User: The target is a GNAT family N-acetyltransferase from Thalassomonas: MLNIRQGSFEEAIAVKAGIPEMHGSETVKDLLARIGSSPYLLLVAEVDGELAGFKLGYETSGAEGTFYSWQGGVLPAYRSGGIAKKLLLAQESQVAELGYKRITVKSMNRYPHMMKMLLSNGYQISGYQEKTSPVDAKISFQKLLIPA

The starting nanobody is: QVQLVESGGGSVQAGGSLRLSCAASGQTSNVRIMGWFRQAPGKEREGVAALRRIGGSTYYADSVKGRFTVSLDNAKNTVYLQMNSLKPEDTALYYCAAGNGLLVERIVADQFRYWGQGTQVTVSA

The two are predicted to dock like this:
Amino acid sequence: MLNIRQGSFEEAIAVKAGIPEMHGSETVKDLLARIGSSPYLLLVAEVDGELAGFKLGYETSGAEGTFYSWQGGVLPAYRSGGIAKKLLLAQESQVAELGYKRITVKSMNRYPHMMKMLLSNGYQISGYQEKTSPVDAKISFQKLLIPA
Amino acid sequence: QVQLVESGGGSVQAGGSLRLSCAASGQTSNVRIMGWFRQAPGKEREGVAALRRIGGSTYYADSVKGRFTVSLDNAKNTVYLQMNSLKPEDTALYYCAAGNGLLVERIVADQFRYWGQGTQVTVSA
């Protein structure tokens, strides 16, 4: 059965190692360095006790009440079960309960399914950062949160 | 940078009580969780209790539930561990820890970025 819970950085790294498009060169030290002292939320999804996915984000410095959904992924064997959406919604619920007013997310043209999921779940496009290739362009999304 | 200073350790007979204190100082604004770990000789360090500073959620290891209580005095930036009904197996070096994670559903050491030097608790039979 699916269980979404607090995860550890080692668990996040273990999931990332099984996701080809994420090329698991990042270490726990790299994740901690990026997050710095920012408050953060790390969730994992388990299916029948086995890791299936993760979602990691942190508070945006200097942006009142804003939480940045930094990265996440679902292992290929567990895709098509709606786990990515459930992780997204769990993250939203948790940070709304903690008083955050907004979630921001970045995606890319190369990930049309992720962009469709974000739009379908109430995110709005807030920016476009051009790159050498259009498929690598970064698309910024945001969603205003309803207090819990 | 956050500094954590523990106090309150000591020796006590089984069945007794001790109260540990941990004062946090420095750049504490992003410290969102605080808690206690312990390490007995020859054993791995284990989480004992933790709390979330906002909202007051707490977590306890099964071995201490009902006997230990973690609490916080936000005005003093101080977390406490009240240890009642102490047993010899509670003998350990107790560490205060603090971190910037937003959840405390379980105690995982990599979520705690700052650590105290530890205070010894010894429980005699």

How does it sit?

Reply: All structures and binding outcomes here are computed predictions, not measurements. Numbering is sequential along each chain, and residues are the nanobody's unless marked as the target's.

CDR3 dominates. Asn100 and Leu102 pair their backbones with target Tyr40, Leu102 occupies a hydrophobic patch, and the later loop follows target Gln6 to Phe9. In CDR1, Asn30 meets target Ser37, and Arg32 forms a salt bridge with target Glu59. This design is our initial reference.

User: What about p.Leu102Ile? The leucine lies against target Pro39, Tyr40, Leu41, Leu98 and Tyr100.

Reply: It is predicted to be neutral, so the reference stays. Isoleucine loses target Leu41 and Tyr100 but keeps the backbone pairing, and probably enough hydrophobic contact.

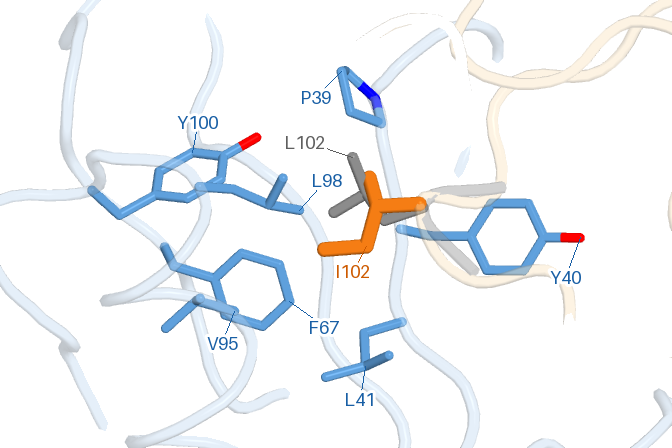
p.Leu102Ile, old side chain gray and new orange, with target residues including Leu41 and Leu98 in blue. Dashes in these pictures mark polar contacts in a single prediction; the text counts only contacts that most of the models share.

User: And p.Tyr114His, where tyrosine grazes target Ser37?

Reply: This comes out ahead in the prediction and becomes the reference. Histidine makes no lasting contact, so the benefit may be indirect: Asn30 gains a hydrogen bond to target Ser37, and Val108 reaches target Gln6.

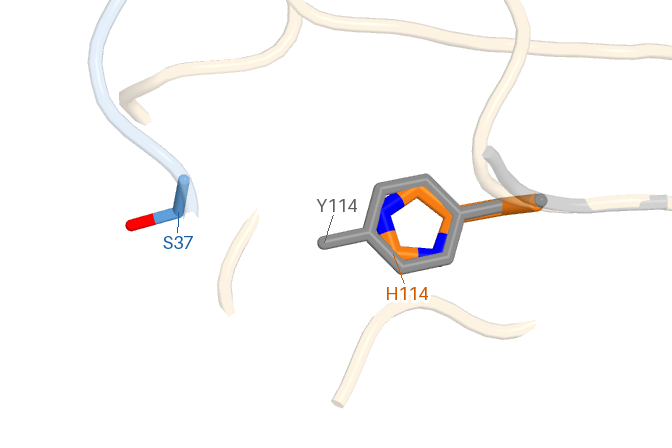
p.Tyr114His beside target Ser37.

User: What of p.Asn30Asp, p.Leu102Arg and p.Gln111Leu? Asn30 bonds to target Ser37, Leu102 fills the patch, and Gln111 bonds to target Gln6.

Reply: The predicted loss is large, with no reliable binding pose. Burying a charge in the patch is a plausible cause, though the substitutions cannot be separated.

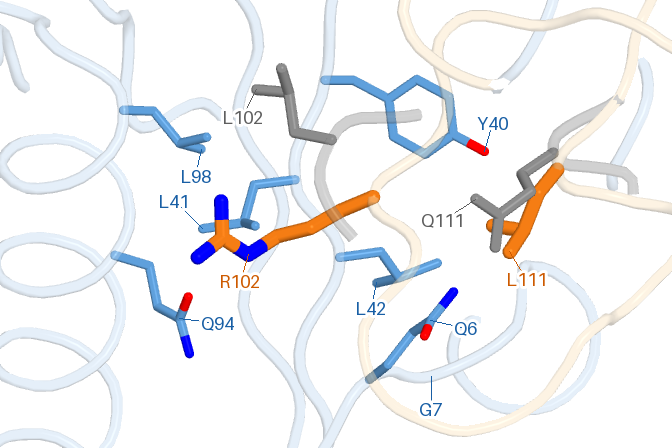
p.Leu102Arg and p.Gln111Leu overlaid on the earlier pose, near target Gln6, Tyr40 and Leu98.

User: How about p.Asn100Thr, p.Gly101Leu and p.Leu103Ile? Asn100 bonds to target Gly36 and Ser38, Gly101 brushes target Tyr40, and Leu103 contacts target Gln6 and Leu41.

Reply: This design is expected to be a weaker binder. Leu101 rests on target Tyr40, but hydrogen bonds from position 100 to target Gly36 and from 103 to target Gln6 disappear, which may contribute.

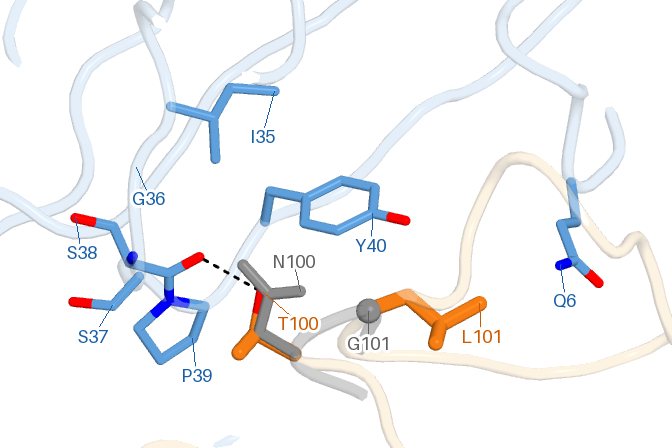
p.Asn100Thr and p.Gly101Leu along target Gly36 to Tyr40.

User: And p.Gly101Leu alone, at that glancing contact with target Tyr40?

Reply: It is predicted to be deleterious. Leucine settles against target Tyr40, but Val108 and Asp110 lose their packing on target Ser8. Replacing flexible glycine may shift this version of the loop.

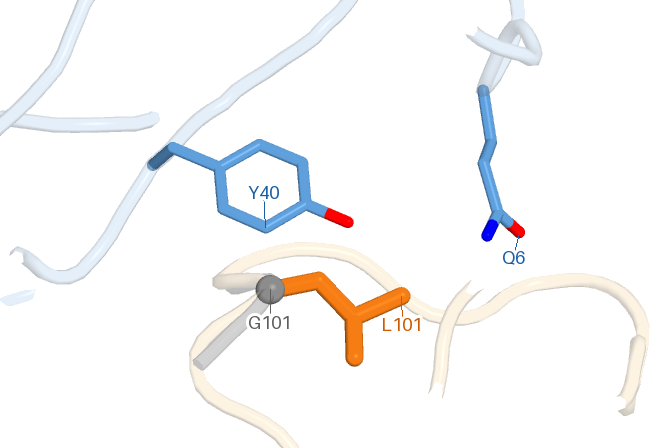
p.Gly101Leu with target Gln6 and Tyr40.

User: What about p.Arg32Pro, p.Asn100Thr and p.Arg106Lys? The arginines form salt bridges with target Glu59 and Glu11 respectively, and Asn100 holds target Gly36 to Ser38.

Reply: They are expected to reduce affinity sharply. Both bridges vanish, Thr100 retains only target Tyr40, and Asn30 leaves target Ser37. These combined losses probably loosen both CDRs.

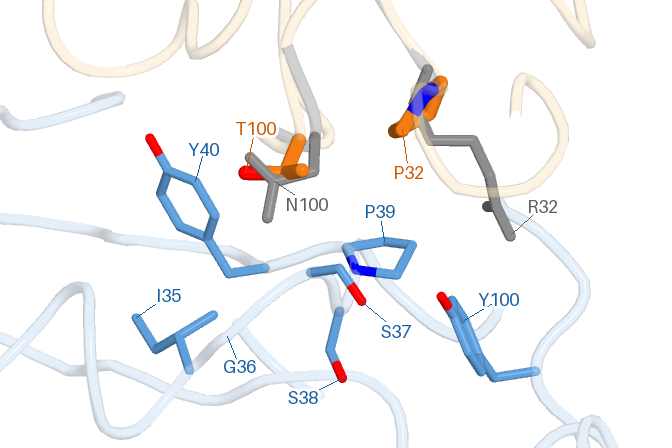
p.Asn100Thr and p.Arg32Pro around target Ser37 to Tyr40.

User: And p.Asp110Asn, p.Gln111Val and p.Arg113His? The originals hydrogen-bond to target Phe9, Gln6 and Gly36, respectively.

Reply: The design falls far behind in the prediction. His113 leans on target Tyr40, but those bonds are gone and Val108 loses its packing, suggesting that this stretch loses its anchoring.

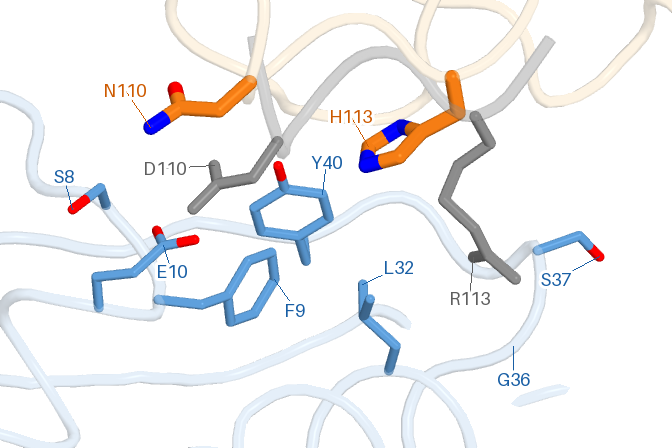
p.Asp110Asn and p.Arg113His with target Phe9, Gly36 and Tyr40.

User: What of p.Asn100Val, p.Leu103Glu and p.Arg113Thr? Asn100 and Arg113 bond to target Gly36, while Leu103 lies on target Gln6 and Leu41.

Reply: They are predicted to be strongly deleterious, and no dependable pose emerges. Valine's side chain cannot hydrogen-bond, and glutamate brings charge beside a target leucine; either could matter.

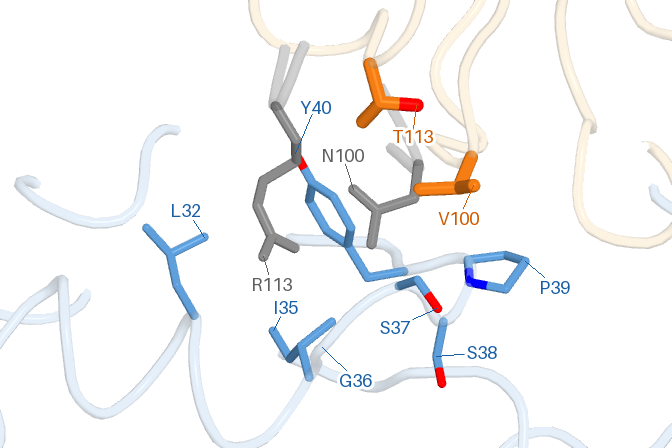
p.Asn100Val and p.Arg113Thr near target Leu32, Gly36 and Ser38.

User: How about p.Ile54Glu, p.Gly101Leu and p.Leu103Ile? Ile54, in CDR2, has no stable contact, Gly101 skims target Tyr40, and Leu103 meets target Gln6 and Leu41.

Reply: Together they give a predicted gain and become the reference. Leu101 contacts target Tyr40, Ile103 keeps leucine's packing partners, and Asp110 adds a bond to the backbone of target Glu10. Glu54 makes no stable contact either, and the other substitutions appear in designs with predicted losses, so the contacts do not readily explain this.

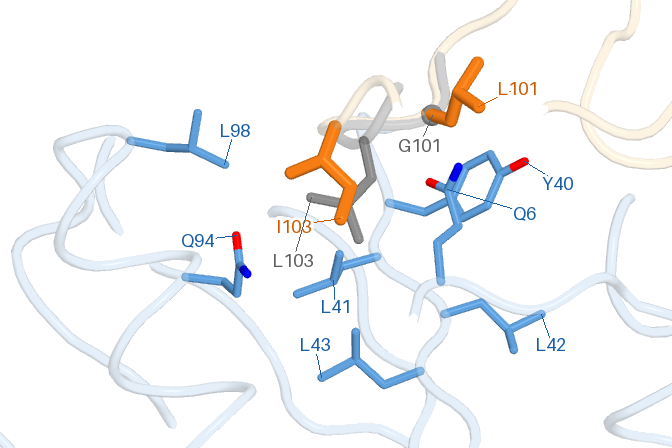
p.Leu103Ile and p.Gly101Leu with target Gln6, Tyr40 and Leu41.

User: And p.Arg32Tyr, p.Arg106Asn and p.Gln111Asn? Arg32 pairs with target Glu59, Arg106 now just sits near target Arg5, and Gln111 bonds to target Gly7 and Tyr40.

Reply: A weaker binder is expected. Asn111 preserves its bonds, but the salt bridge goes, as do Asn30's bonds to target Ser37, pointing tentatively to CDR1.

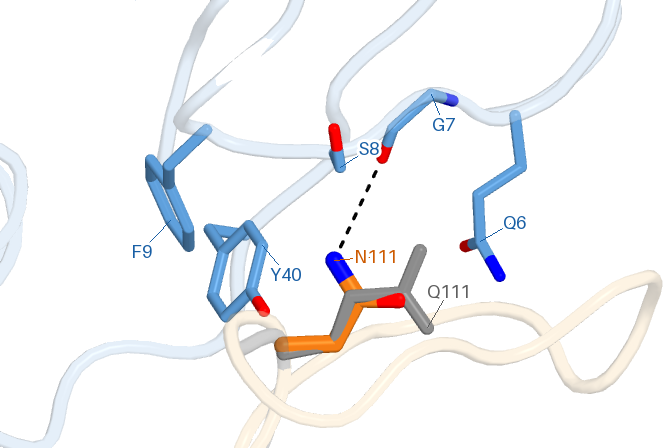
p.Gln111Asn with target Gly7 and Tyr40.

User: What about p.Asn100Leu, p.Leu102Glu and p.Gln111Ala? Asn100 and Gln111 bond to the target's backbone, and Leu102 occupies the patch.

Reply: A large loss is predicted, without a trustworthy pose. Removing hydrogen-bonding side chains while putting charge into a hydrophobic site is the likely problem.

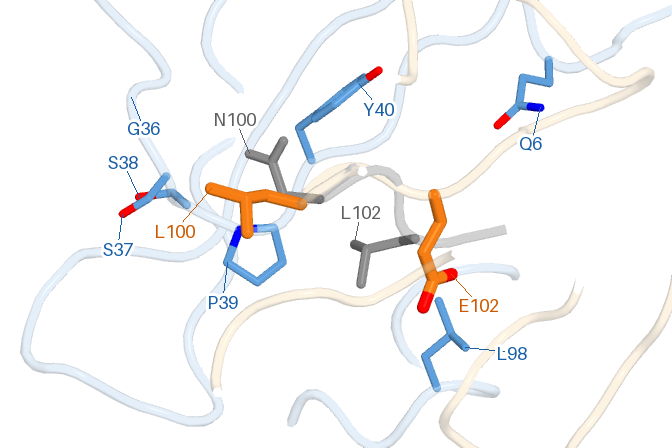
p.Leu102Glu and p.Asn100Leu overlaid on the earlier pose, near target Ser38, Tyr40 and Leu98.

User: And p.Asn30Ser, p.Ile103Asn and p.Glu105Asn? Asn30 bonds to target Ser37, Ile103 touches target Gln6 and Leu41, and Glu105 bonds to target Gln6.

Reply: This design comes out behind in the prediction. Asn103 bonds to target Gln6 and Gln94, apparently too little to offset its lost packing and the faint contacts of Ser30 and Asn105.

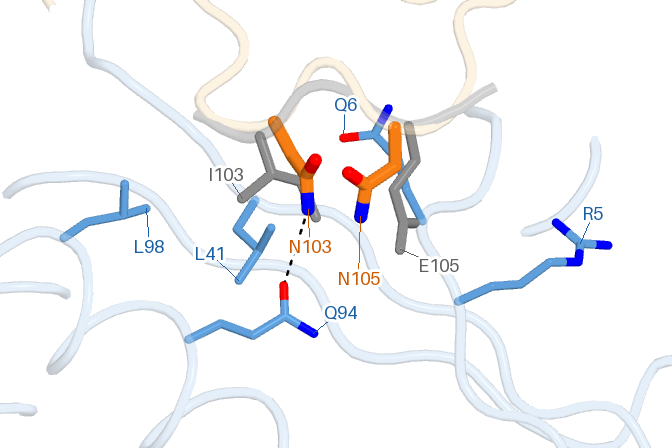
p.Ile103Asn and p.Glu105Asn near target Gln6, Leu41 and Gln94.

User: What of p.Asn100Gln, p.Leu101Phe and p.Asp110Glu? Asn100 bonds to target Gly36 and Ser38, Leu101 meets target Tyr40, and Asp110 bonds to target Phe9 and Glu10.

Reply: Predicted affinity is about unchanged, and the reference stands. Gln100 keeps its bonds, and Phe101 also reaches target Gln6, Leu41 and Leu42. Lost bonds from position 110 to target Glu10 and from Gln111 to target Tyr40 may cancel that benefit.

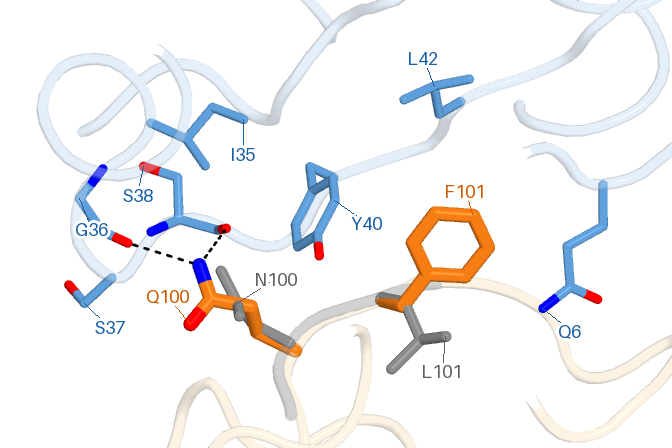
p.Asn100Gln and p.Leu101Phe with target Ser38, Tyr40 and Leu42.

User: How about p.Asn100Thr, p.Arg106His and p.Arg113Gln? Asn100 holds target Gly36 and Ser38, Arg106 neighbors target Arg5, and Arg113 bonds to target Leu32 and Gly36.

Reply: They are expected to enhance affinity, making this the reference. Thr100 still bonds to target Ser38 and Tyr40, while His106 and Gln113 hardly reach the target. Less repulsion from target Arg5 may help, but no substitution is isolated, and earlier designs with Thr100 or an uncharged residue at 106 show predicted losses.

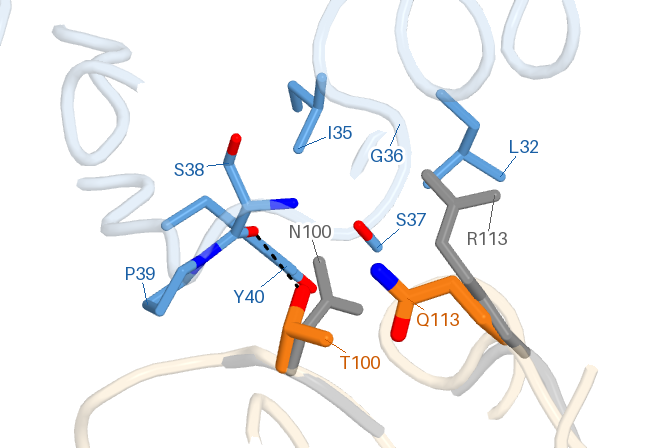
p.Asn100Thr and p.Arg113Gln near target Leu32, Gly36 and Ser38.

User: And p.Leu101Ile, p.His106Phe and p.Val108Leu? Leu101 rests on target Tyr40, His106 grazes target Gln6, and Val108 touches target Ser8.

Reply: A much weaker binder is expected, with no convincing pose. The altered shapes might disturb CDR3, but there are no contacts to show why.

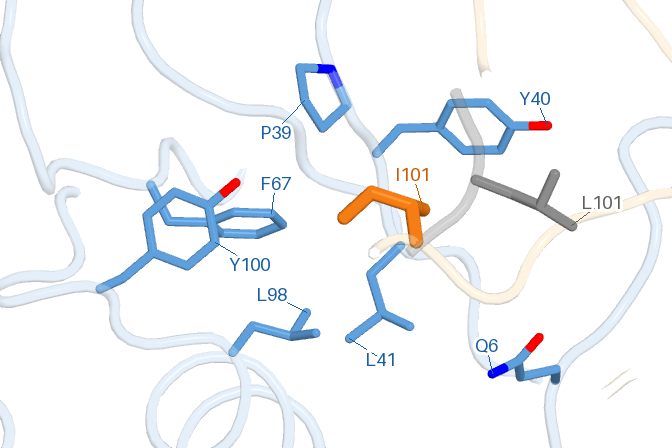
p.Leu101Ile with target Gln6 and Tyr40.

User: What about p.Leu102Tyr? Leucine now contacts target Pro39, Tyr40, Phe67, Leu98 and Tyr100.

Reply: This alone brings a large predicted loss and leaves the pose uncertain. Since isoleucine is tolerated in the starting design, the patch probably suits an aliphatic side chain and lacks room for tyrosine's ring.

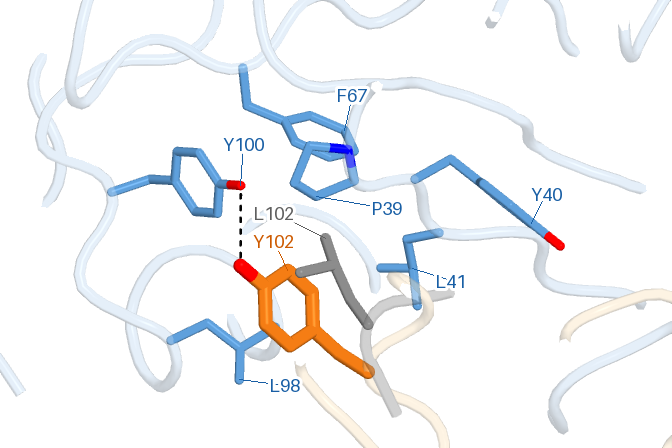
p.Leu102Tyr among target Pro39, Phe67, Leu98 and Tyr100.

User: Which design is best overall, and what does this target want?

Reply: The current reference, far ahead of the start in the prediction and with a confidently modelled interface, carries p.Ile54Glu, p.Asn100Thr, p.Gly101Leu, p.Leu103Ile, p.Arg106His, p.Arg113Gln and p.Tyr114His.

Its sequence is: QVQLVESGGGSVQAGGSLRLSCAASGQTSNVRIMGWFRQAPGKEREGVAALRREGGSTYYADSVKGRFTVSLDNAKNTVYLQMNSLKPEDTALYYCAAGTLLIVEHIVADQFQHWGQGTQVTVSA

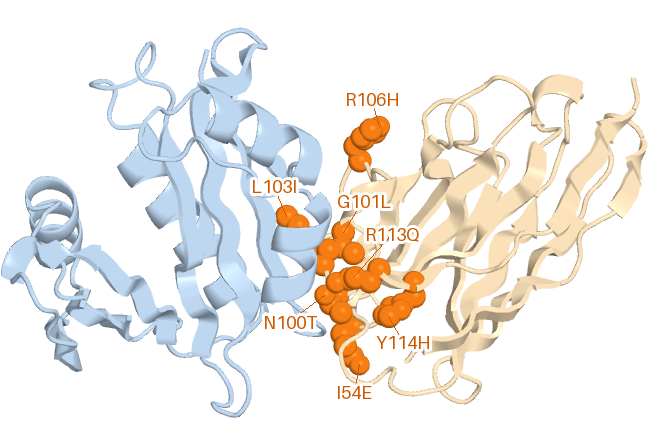
The final complex, target pale blue and nanobody pale orange, with side chains that differ from the start as orange spheres.

The predictions favor a CDR3 that pairs its backbone with target Tyr40, with a polar residue at 100 for target Ser38 and leucine or isoleucine at 102 and 103 for the hydrophobic surface. Leucine or phenylalanine at 101 can cover target Tyr40, depending on the accompanying substitutions. Around this core, they favor hydrogen bonds to the target's backbone from Asn30, Glu105, Asp110 and Gln111, with Val108 against target Ser8 and Arg32 opposite target Glu59. The arginines at 106 and 113 appear dispensable.

They disfavor tyrosine at 102 and, on the less certain evidence of combined substitutions, charge at 102 or 103, a nonpolar side chain at 100, and loss of the polar anchors in CDR1 or at 110 and 111.